A phenylalanine near the start of a helix, just after a run of three glutamates, is the most distinctive residue of this site on a response regulator from Devosia. The binder is an 84-residue minibinder. All structures and binding effects described here are computed rather than measured, and they may be mistaken.

Target sequence: MLHGTTVLVIEEEFLIALDIQRMLEALGAGEIFFARSAAEASRQQELWAGAGLAIIDMALQRTAALDLIPQLLGDGVAVVLCSADAALKHARVPQFPNLPVVTKPMAETDLVHAIGKVFSSPV

Starting binder: NKNLSEEELFEVVLYLGRQAVNYFKKKGYIGKSKKSIRFFRKHHSYLIKVWFGLSKKEVEEIMDKVIEELIKEGLLSDDDDDDN

Structure prediction before any mutation:
């Protein structure tokens, strides 16, 4: 599915990041770059500049995340958001209501559906 | 980060390793065979390297100790060849 796509993952919880890594590798991701915050990711832009997908934790709704997401979208990076609230089916980031949100812990099927949405609808 | 001694870092990585093994078993990614050690080492090594800003050598040294301990605790097995 990912066909060697470079992926940026912004997640501060170790076990969740580990699970995301496993799922992305199963989906055929190339390199996977992890950052614990949007600010950390912004300092490391050279490492993930060629990313085709970013998975960004909603708990990182700090100013740095709000700046980074538009930059990623502007660079043509597909963006999937994730949230710890299993009952959350709706966008909780008002500036980005059209970005898919996957609940944690991620089911692989939910991740696949979200990735399919962002790769098929860049407009 | 800079504030962790080698012993403190080992204990943290071991704690996270126990969590990771149990989580992977719950998800069905690993069992108790020797293949599970390879799977765990690959994924845990990569993430702790990034998470704690470790060199390749530091990761390898810590992971050797962590895996040895997890085998002693019975969470991983180093001696199974299921086909034998």
């Amino acid at each position: 599915m990912l066909h060697g796509t470079t992926v940026l993952v912004i997640e501060e919880e170790f076990l969740i990041a580990l699970d995301i890594q496993r799922m992305l590798e199963a989906l055929g991701a190339g390199e996977i770059f992890f950052a614990r915050s949007a600010a950390e990711a912004s300092r490391q832009q050279e490492l993930w500049a060629g990313a085709g997908l970013a998975i960004i934790d909603m708990a990182l709704q700090r100013t740095a995340a709000l700046d980074l997401i538009p930059q990623l979208l502007g660079d043509g990076v597909a963006v999937v958001l994730c949230s710890a609230d299993a009952a959350l089916k709706h966008a909780r980031v008002p500036q980005f209501p059209n970005l898919p949100v996957v609940t944690k812990p991620m089911a692989e099927t939910d991740l696949v559906h979200a990735i399919g949405k962002v790769f098929s609808s860049p407009v | 980060n800079k504030n962790l001694s080698e012993e403190e870092l080992f204990e943290v990585v071991l704690y996270l390793g126990r969590q990771a093994v149990n989580y992977f078993k719950k998800k069905g990614y690993i069992g108790k065979s020797k293949k599970s050690i390879r799977f765990f080492r690959k994924h845990h090594s990569y993430l702790i390297k990034v998470w704690f800003g470790l060199s390749k050598k530091e990761v390898e040294e810590i992971m050797d100790k962590v895996i040895e301990e997890l085998i002693k605790e019975g969470l991983l097995s180093d001696d199974d060849d299921d086909d034998n």

Each mutant is made from the current lead and compared with it. The starting binder, the first lead, cannot be placed reliably on the target, so its contacts are unknown.

What happens when L47E puts a negative charge in place of a leucine in the binder's second helix?

Result: Predicted affinity is lower, and the replacement is dropped. The mutant has no dependable placement either, so contacts cannot explain the loss, though giving up a hydrophobic side chain is one possible cause.

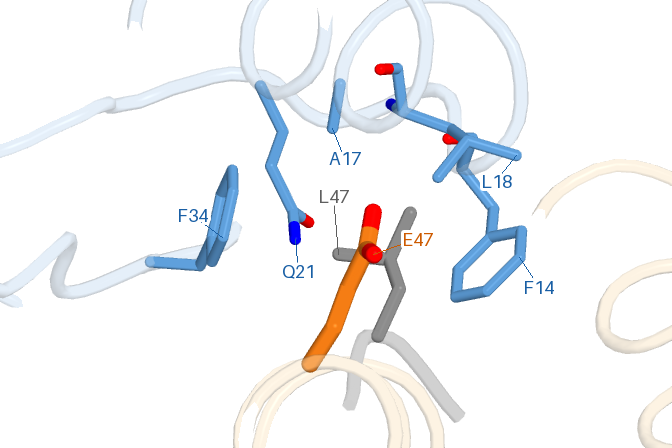
L47E is shown near target F14, A17, L18, Q21 and F34, with the old side chain gray, the new one orange and target residues blue. Each close-up shows one of several predicted models, with close polar atoms joined by dashes; a bond that most other predictions lack is treated as absent in the text.

What about a positive charge there, L47K, together with L16A, which shortens a leucine in the binder's first helix?

Result: This mutant is predicted to bind more weakly, and the lead stands. Its position on the target is unresolved, and either lost leucine could be responsible.

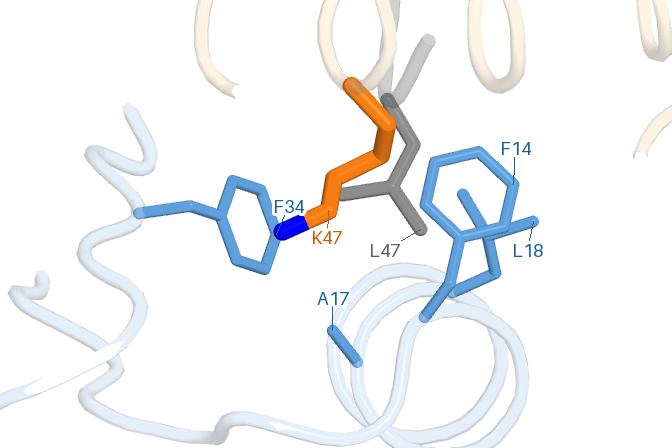
L47K is shown with target F14, A17, L18 and F34.

How does the binder fare when both leucines become polar, through L16K and L47N?

Result: The pair is predicted to diminish binding and is set aside. No clear interface emerges. Less nonpolar surface might hurt either docking or the packing of the binder's own helices.

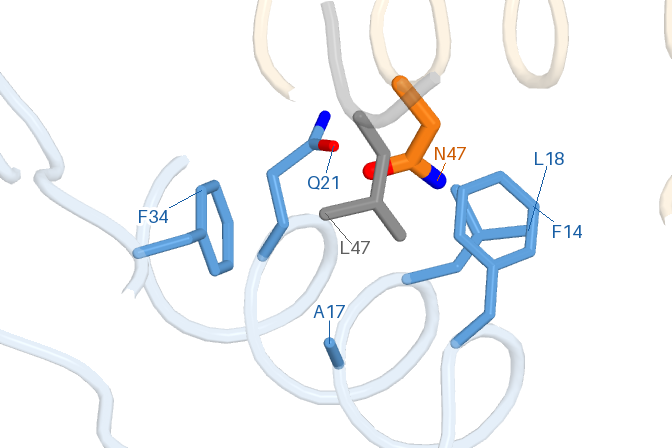
L47N is shown with target F14, A17, L18, Q21 and F34.

What does Q19V do, exchanging a polar glutamine in the binder's first helix for a small hydrophobic residue?

Result: Predicted affinity falls, so the glutamine stays. There are no trustworthy contacts to interpret, but valine branches close to the backbone and may suit the helix less well.

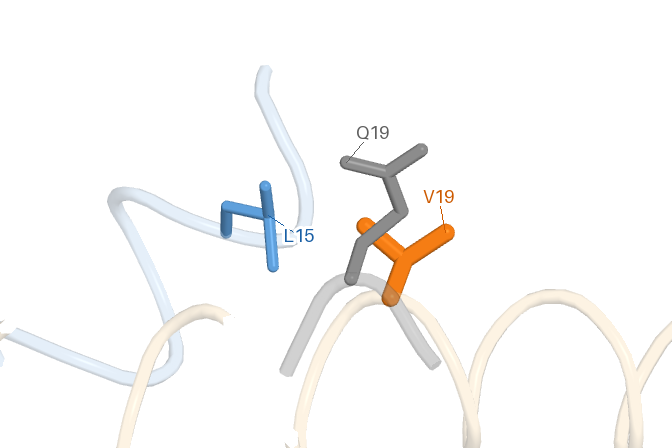
Q19V is shown beside target L15.

What if L16I reshapes the binder's first-helix leucine while W51T replaces a tryptophan in its second helix?

Result: Binding is predicted to be weaker, and neither replacement is kept. Losing the large aromatic ring is the more drastic change, but the pose remains uncertain and the two effects cannot be separated.

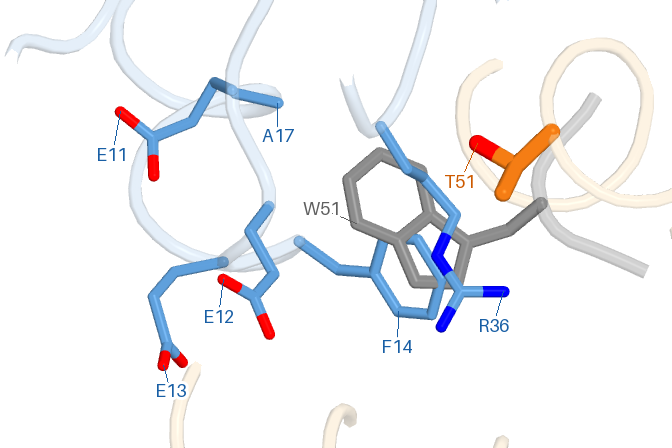
W51T is shown with target E11, E12, E13, F14, A17 and R36.

What follows from replacing two other binder aromatics, with F24V in the first helix and Y29R in a loop?

Result: The mutant has lower predicted affinity, leaving the starting binder as the current lead. With no reliable docking before or after, the cause is unclear.

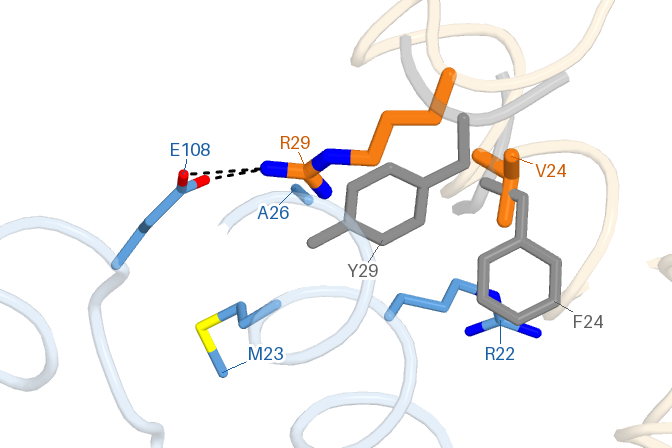
Y29R and F24V are shown with target R22, M23, A26 and E108, with the old binder laid onto the new pose.

How do Y23P in the binder's first helix and L47A in its second affect binding?

Result: Together they are predicted to diminish it, and both are discarded. Again no placement is convincing. Proline tends to disrupt helices and alanine offers little packing surface, so either could contribute.

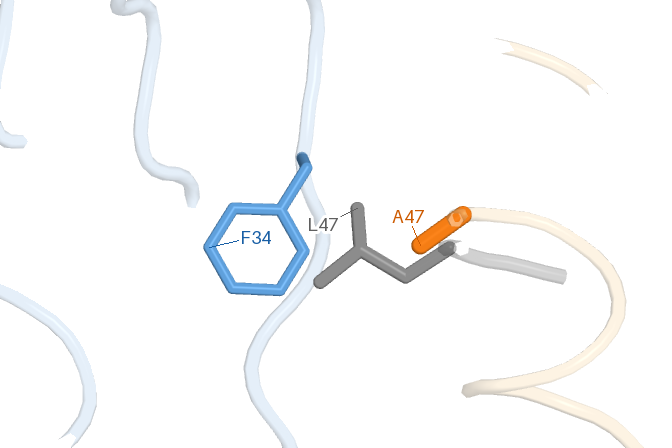
L47A is shown with target F34, with the old binder laid onto the new pose.

What happens when the binder's second helix takes on an amide and a positive charge, through H43Q and V50K?

Result: The mutant is predicted to bind far more tightly and becomes the current lead, now with a well-defined pose. Binder Q43 hydrogen-bonds to target Q21 and E25, and also has a backbone hydrogen bond with Q21. Binder K50 forms a salt bridge with target E31, hydrogen-bonds to the backbone of I32 and rests against F34. These polar contacts, on a target helix and a target strand, plausibly fix the binder's helix in register. The replacements arrive together, so neither earns the credit alone.

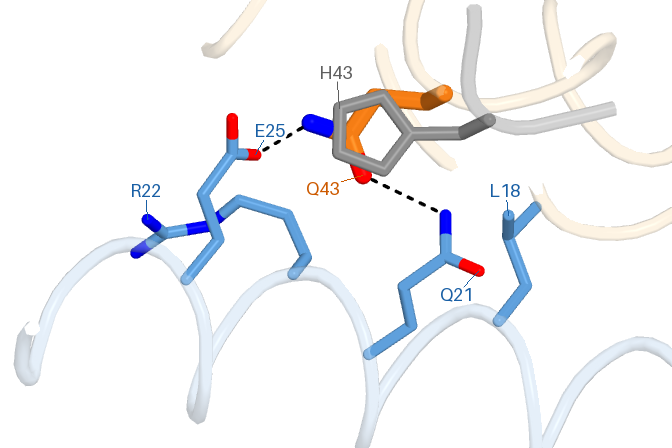
H43Q is shown with target L18, Q21, R22 and E25.

Binder L16 now lies against target F14, while binder Q43 bonds to target Q21 and E25. What if both become tyrosine, through L16Y and Q43Y?

Result: Predicted affinity is much lower, and the lead is unchanged. The defined pose disappears. A rigid ring probably cannot reproduce glutamine's hydrogen bonds, and extra bulk beside target F14 may also interfere.

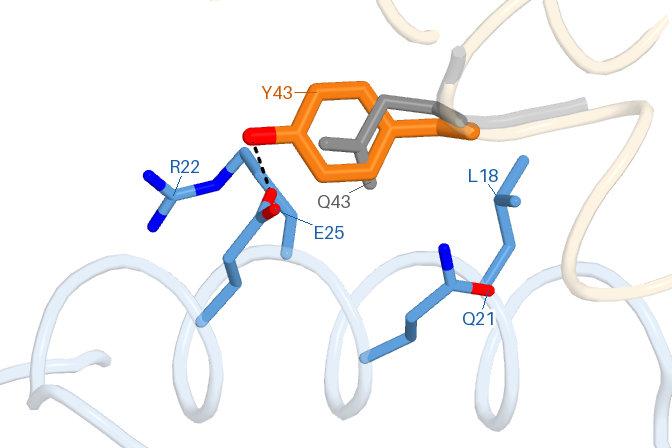
Q43Y is shown with target L18, Q21, R22 and E25.

In the second helix, binder W51 nestles against target E12, E13, F14, A17 and R36, with a backbone hydrogen bond to R36. What does W51A do?

Result: This single replacement is predicted to diminish binding greatly and is rejected. The binder no longer docks reliably, which suggests that the tryptophan is an anchor whose space a methyl group cannot fill.

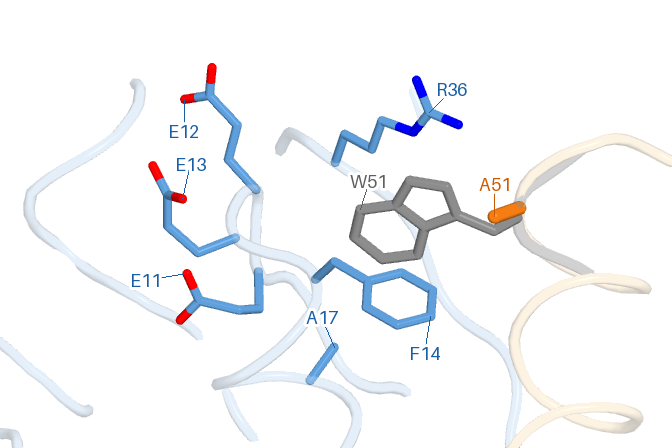
W51A is shown with target E11, E12, E13, F14, A17 and R36, with the mutant laid onto the earlier design's pose.

What about W51F, which offers that same patch around target F14 and R36 a different aromatic ring?

Result: The mutant is predicted to bind far more weakly, so the tryptophan stays. Here too the placement becomes uncertain. Aromatic character alone seems insufficient, and the size and shape of tryptophan's double ring probably matter.

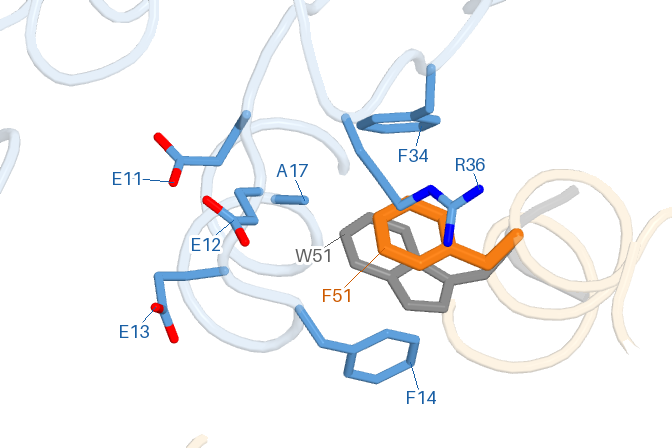
W51F is shown with target E11, E12, E13, F14, A17, F34 and R36.

Binder Y23, in the first helix, touches and hydrogen-bonds to target D19, and binder H44, in the second, contacts target F14. What comes of Y23F with H44F?

Result: Predicted affinity is higher, and both replacements join the current lead. Binder F23 gives up the hydrogen bond but packs against target L15 as well as D19, while binder F44 keeps the contact with target F14. Target D19 finds other partners, forming a salt bridge with binder K27 and a hydrogen bond with binder Y29. More hydrophobic rings may suit the target's F14 and L15 patch, although the share due to each replacement is unknown.

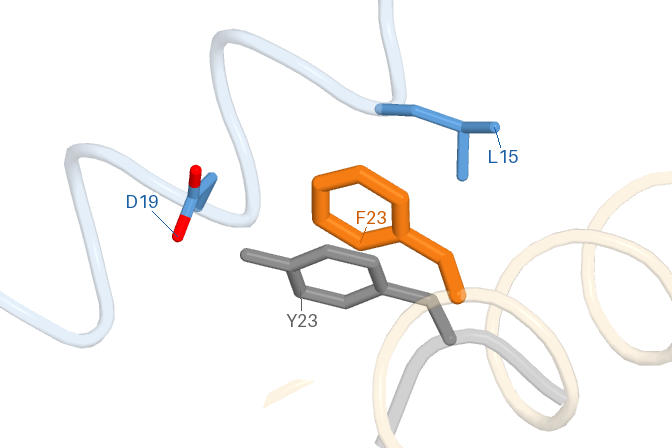
Y23F is shown with target L15 and D19.

In the binder's first helix, L16 contacts target F14, and A20 only grazes target L15 and L18. How does L16P with A20V fare?

Result: Binding is predicted to be much weaker, and the pair is dropped. The mutant has no settled pose. Proline may distort the helix, and valine may crowd a space that accommodates alanine.

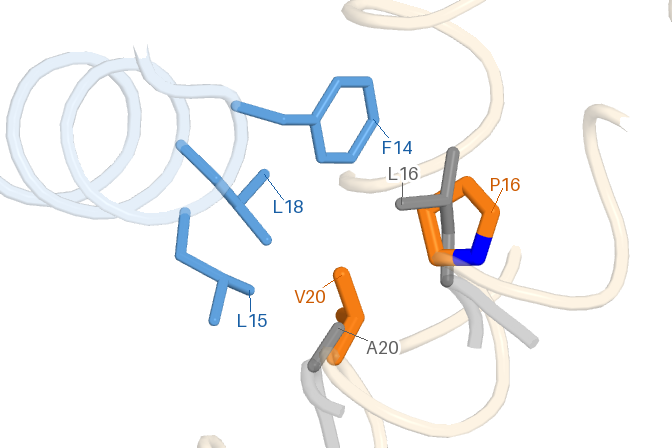
A20V and L16P are shown with target F14, L15 and L18.

The binder's loop residue Y29 hydrogen-bonds to target D19 and leans on target R22. What does Y29R do on its own?

Result: It is predicted to diminish binding, so the tyrosine remains. The arginine still touches target R22 and gains a salt bridge with target E108, but it loses the bond to D19 and brings its positive charge close to that of R22. Those costs apparently outweigh the new ion pair.

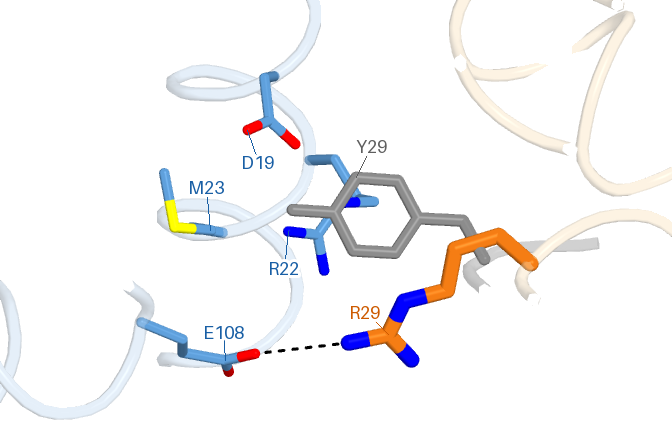
Y29R is shown with target D19, R22, M23 and E108.

Binder A20 lightly brushes target L15 and L18, while binder W51 covers target E12, E13, F14, A17 and R36. What happens with A20S and W51Q?

Result: Predicted affinity drops sharply, and the current lead holds. Binder S20 makes only glancing contact with target F14, L15 and L18. Binder Q51 retains just the contact with target F14, losing the rest of the packing and the backbone hydrogen bond to R36. That loss is the likelier cause, given the single replacements of the tryptophan, though the serine may contribute.

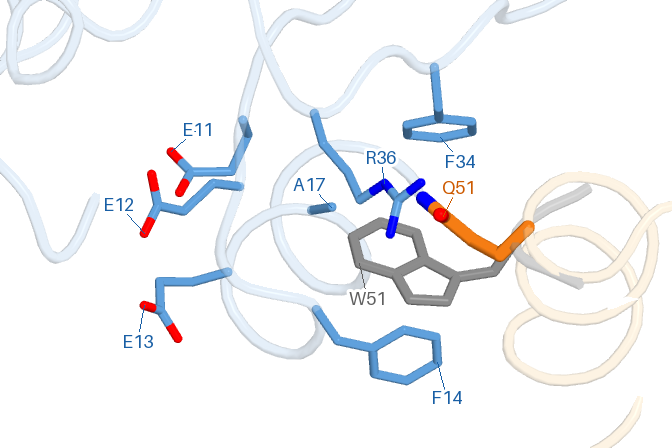
W51Q is shown with target E11, E12, E13, F14, A17, F34 and R36.

Binder Q19 sits against target L15. What is the effect of a much larger side chain at this first-helix position, Q19W?

Result: The mutant is predicted to bind more weakly and is not carried forward. The tryptophan still touches target L15, and binder Y46 gains a contact with target F34, so the contacts do not account for the decline. Since valine also loses here, the position may prefer a flexible polar residue.

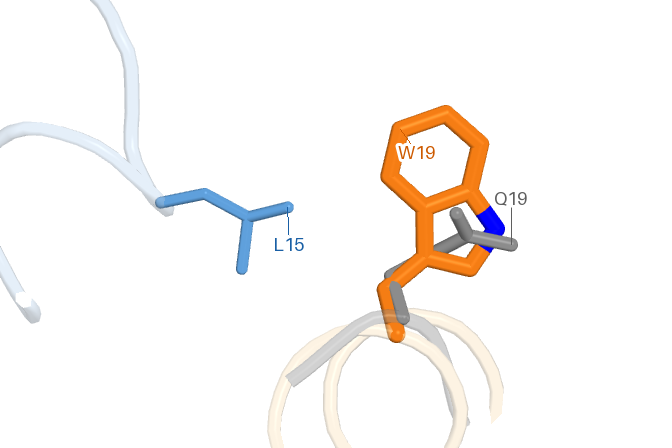
Q19W is shown beside target L15.

Binder F39, in the second helix, scarcely reaches target R22. What does adding a hydroxyl, F39Y, do?

Result: The replacement is predicted to boost binding and enters the current lead. Binder Y39 now packs against target R22, although the salt bridge between binder K27 and target D19 is lost. Fuller contact between a polar aromatic ring and the arginine plausibly explains the gain.

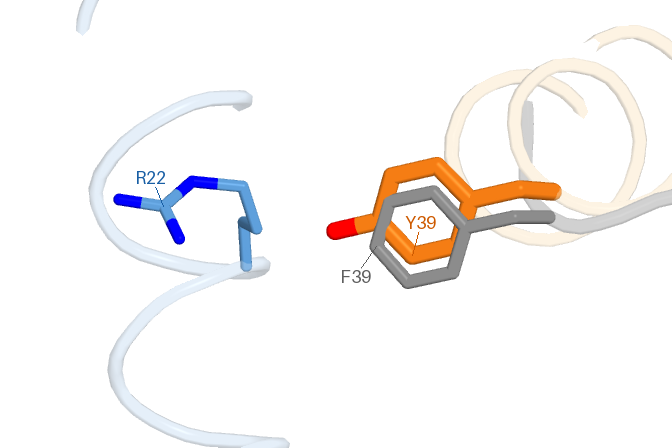
F39Y is shown beside target R22.

The best design overall carries Y23F, F39Y, H43Q, H44F and V50K. It is predicted to bind far more tightly than the starting binder, through a confidently modelled interface.

Final binder: NKNLSEEELFEVVLYLGRQAVNFFKKKGYIGKSKKSIRYFRKQFSYLIKKWFGLSKKEVEEIMDKVIEELIKEGLLSDDDDDDN

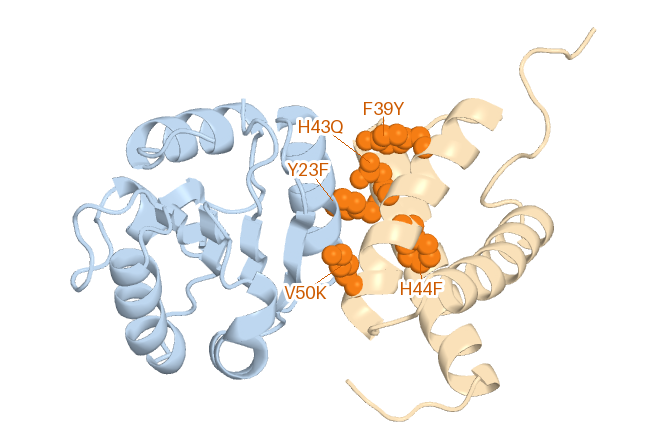
The whole final complex is shown with the target pale blue, the binder pale orange and the side chains that differ from the start as orange spheres.

What does this target want from a binder? The predictions favor a hydrophobic center built around target F14, which is met by binder L16, F44, L47, I48 and W51. Tryptophan at binder position 51 has the clearest support: it also reaches target E12, A17 and R36, and even phenylalanine is a poor substitute. Binder L47 extends the packing to target A17, L18 and F34, while binder F23 and F24 cover target L15 and L18, respectively. Every mutant that replaces binder L16 or L47 has lower predicted affinity, though only L47E tests one of them alone.

Around that center, the predictions favor matched polar partners. Glutamine at binder position 43 bonds to target Q21 and E25, and lysine at position 50 pairs with target E31; together they bring the largest predicted gain. Binder K42 adds a salt bridge to target E25, and binder Y46 a hydrogen bond to the backbone of target I32. Tyrosines at binder positions 29 and 39 suit target R22, with Y29 also bonding to target D19.

The predictions argue against shrinking binder W51, putting a positive charge beside target R22, or trading binder Q19 for valine or tryptophan. Proline in the binder's first helix and a bulky ring at its position 43 also look unfavorable, although that evidence comes only from paired replacements.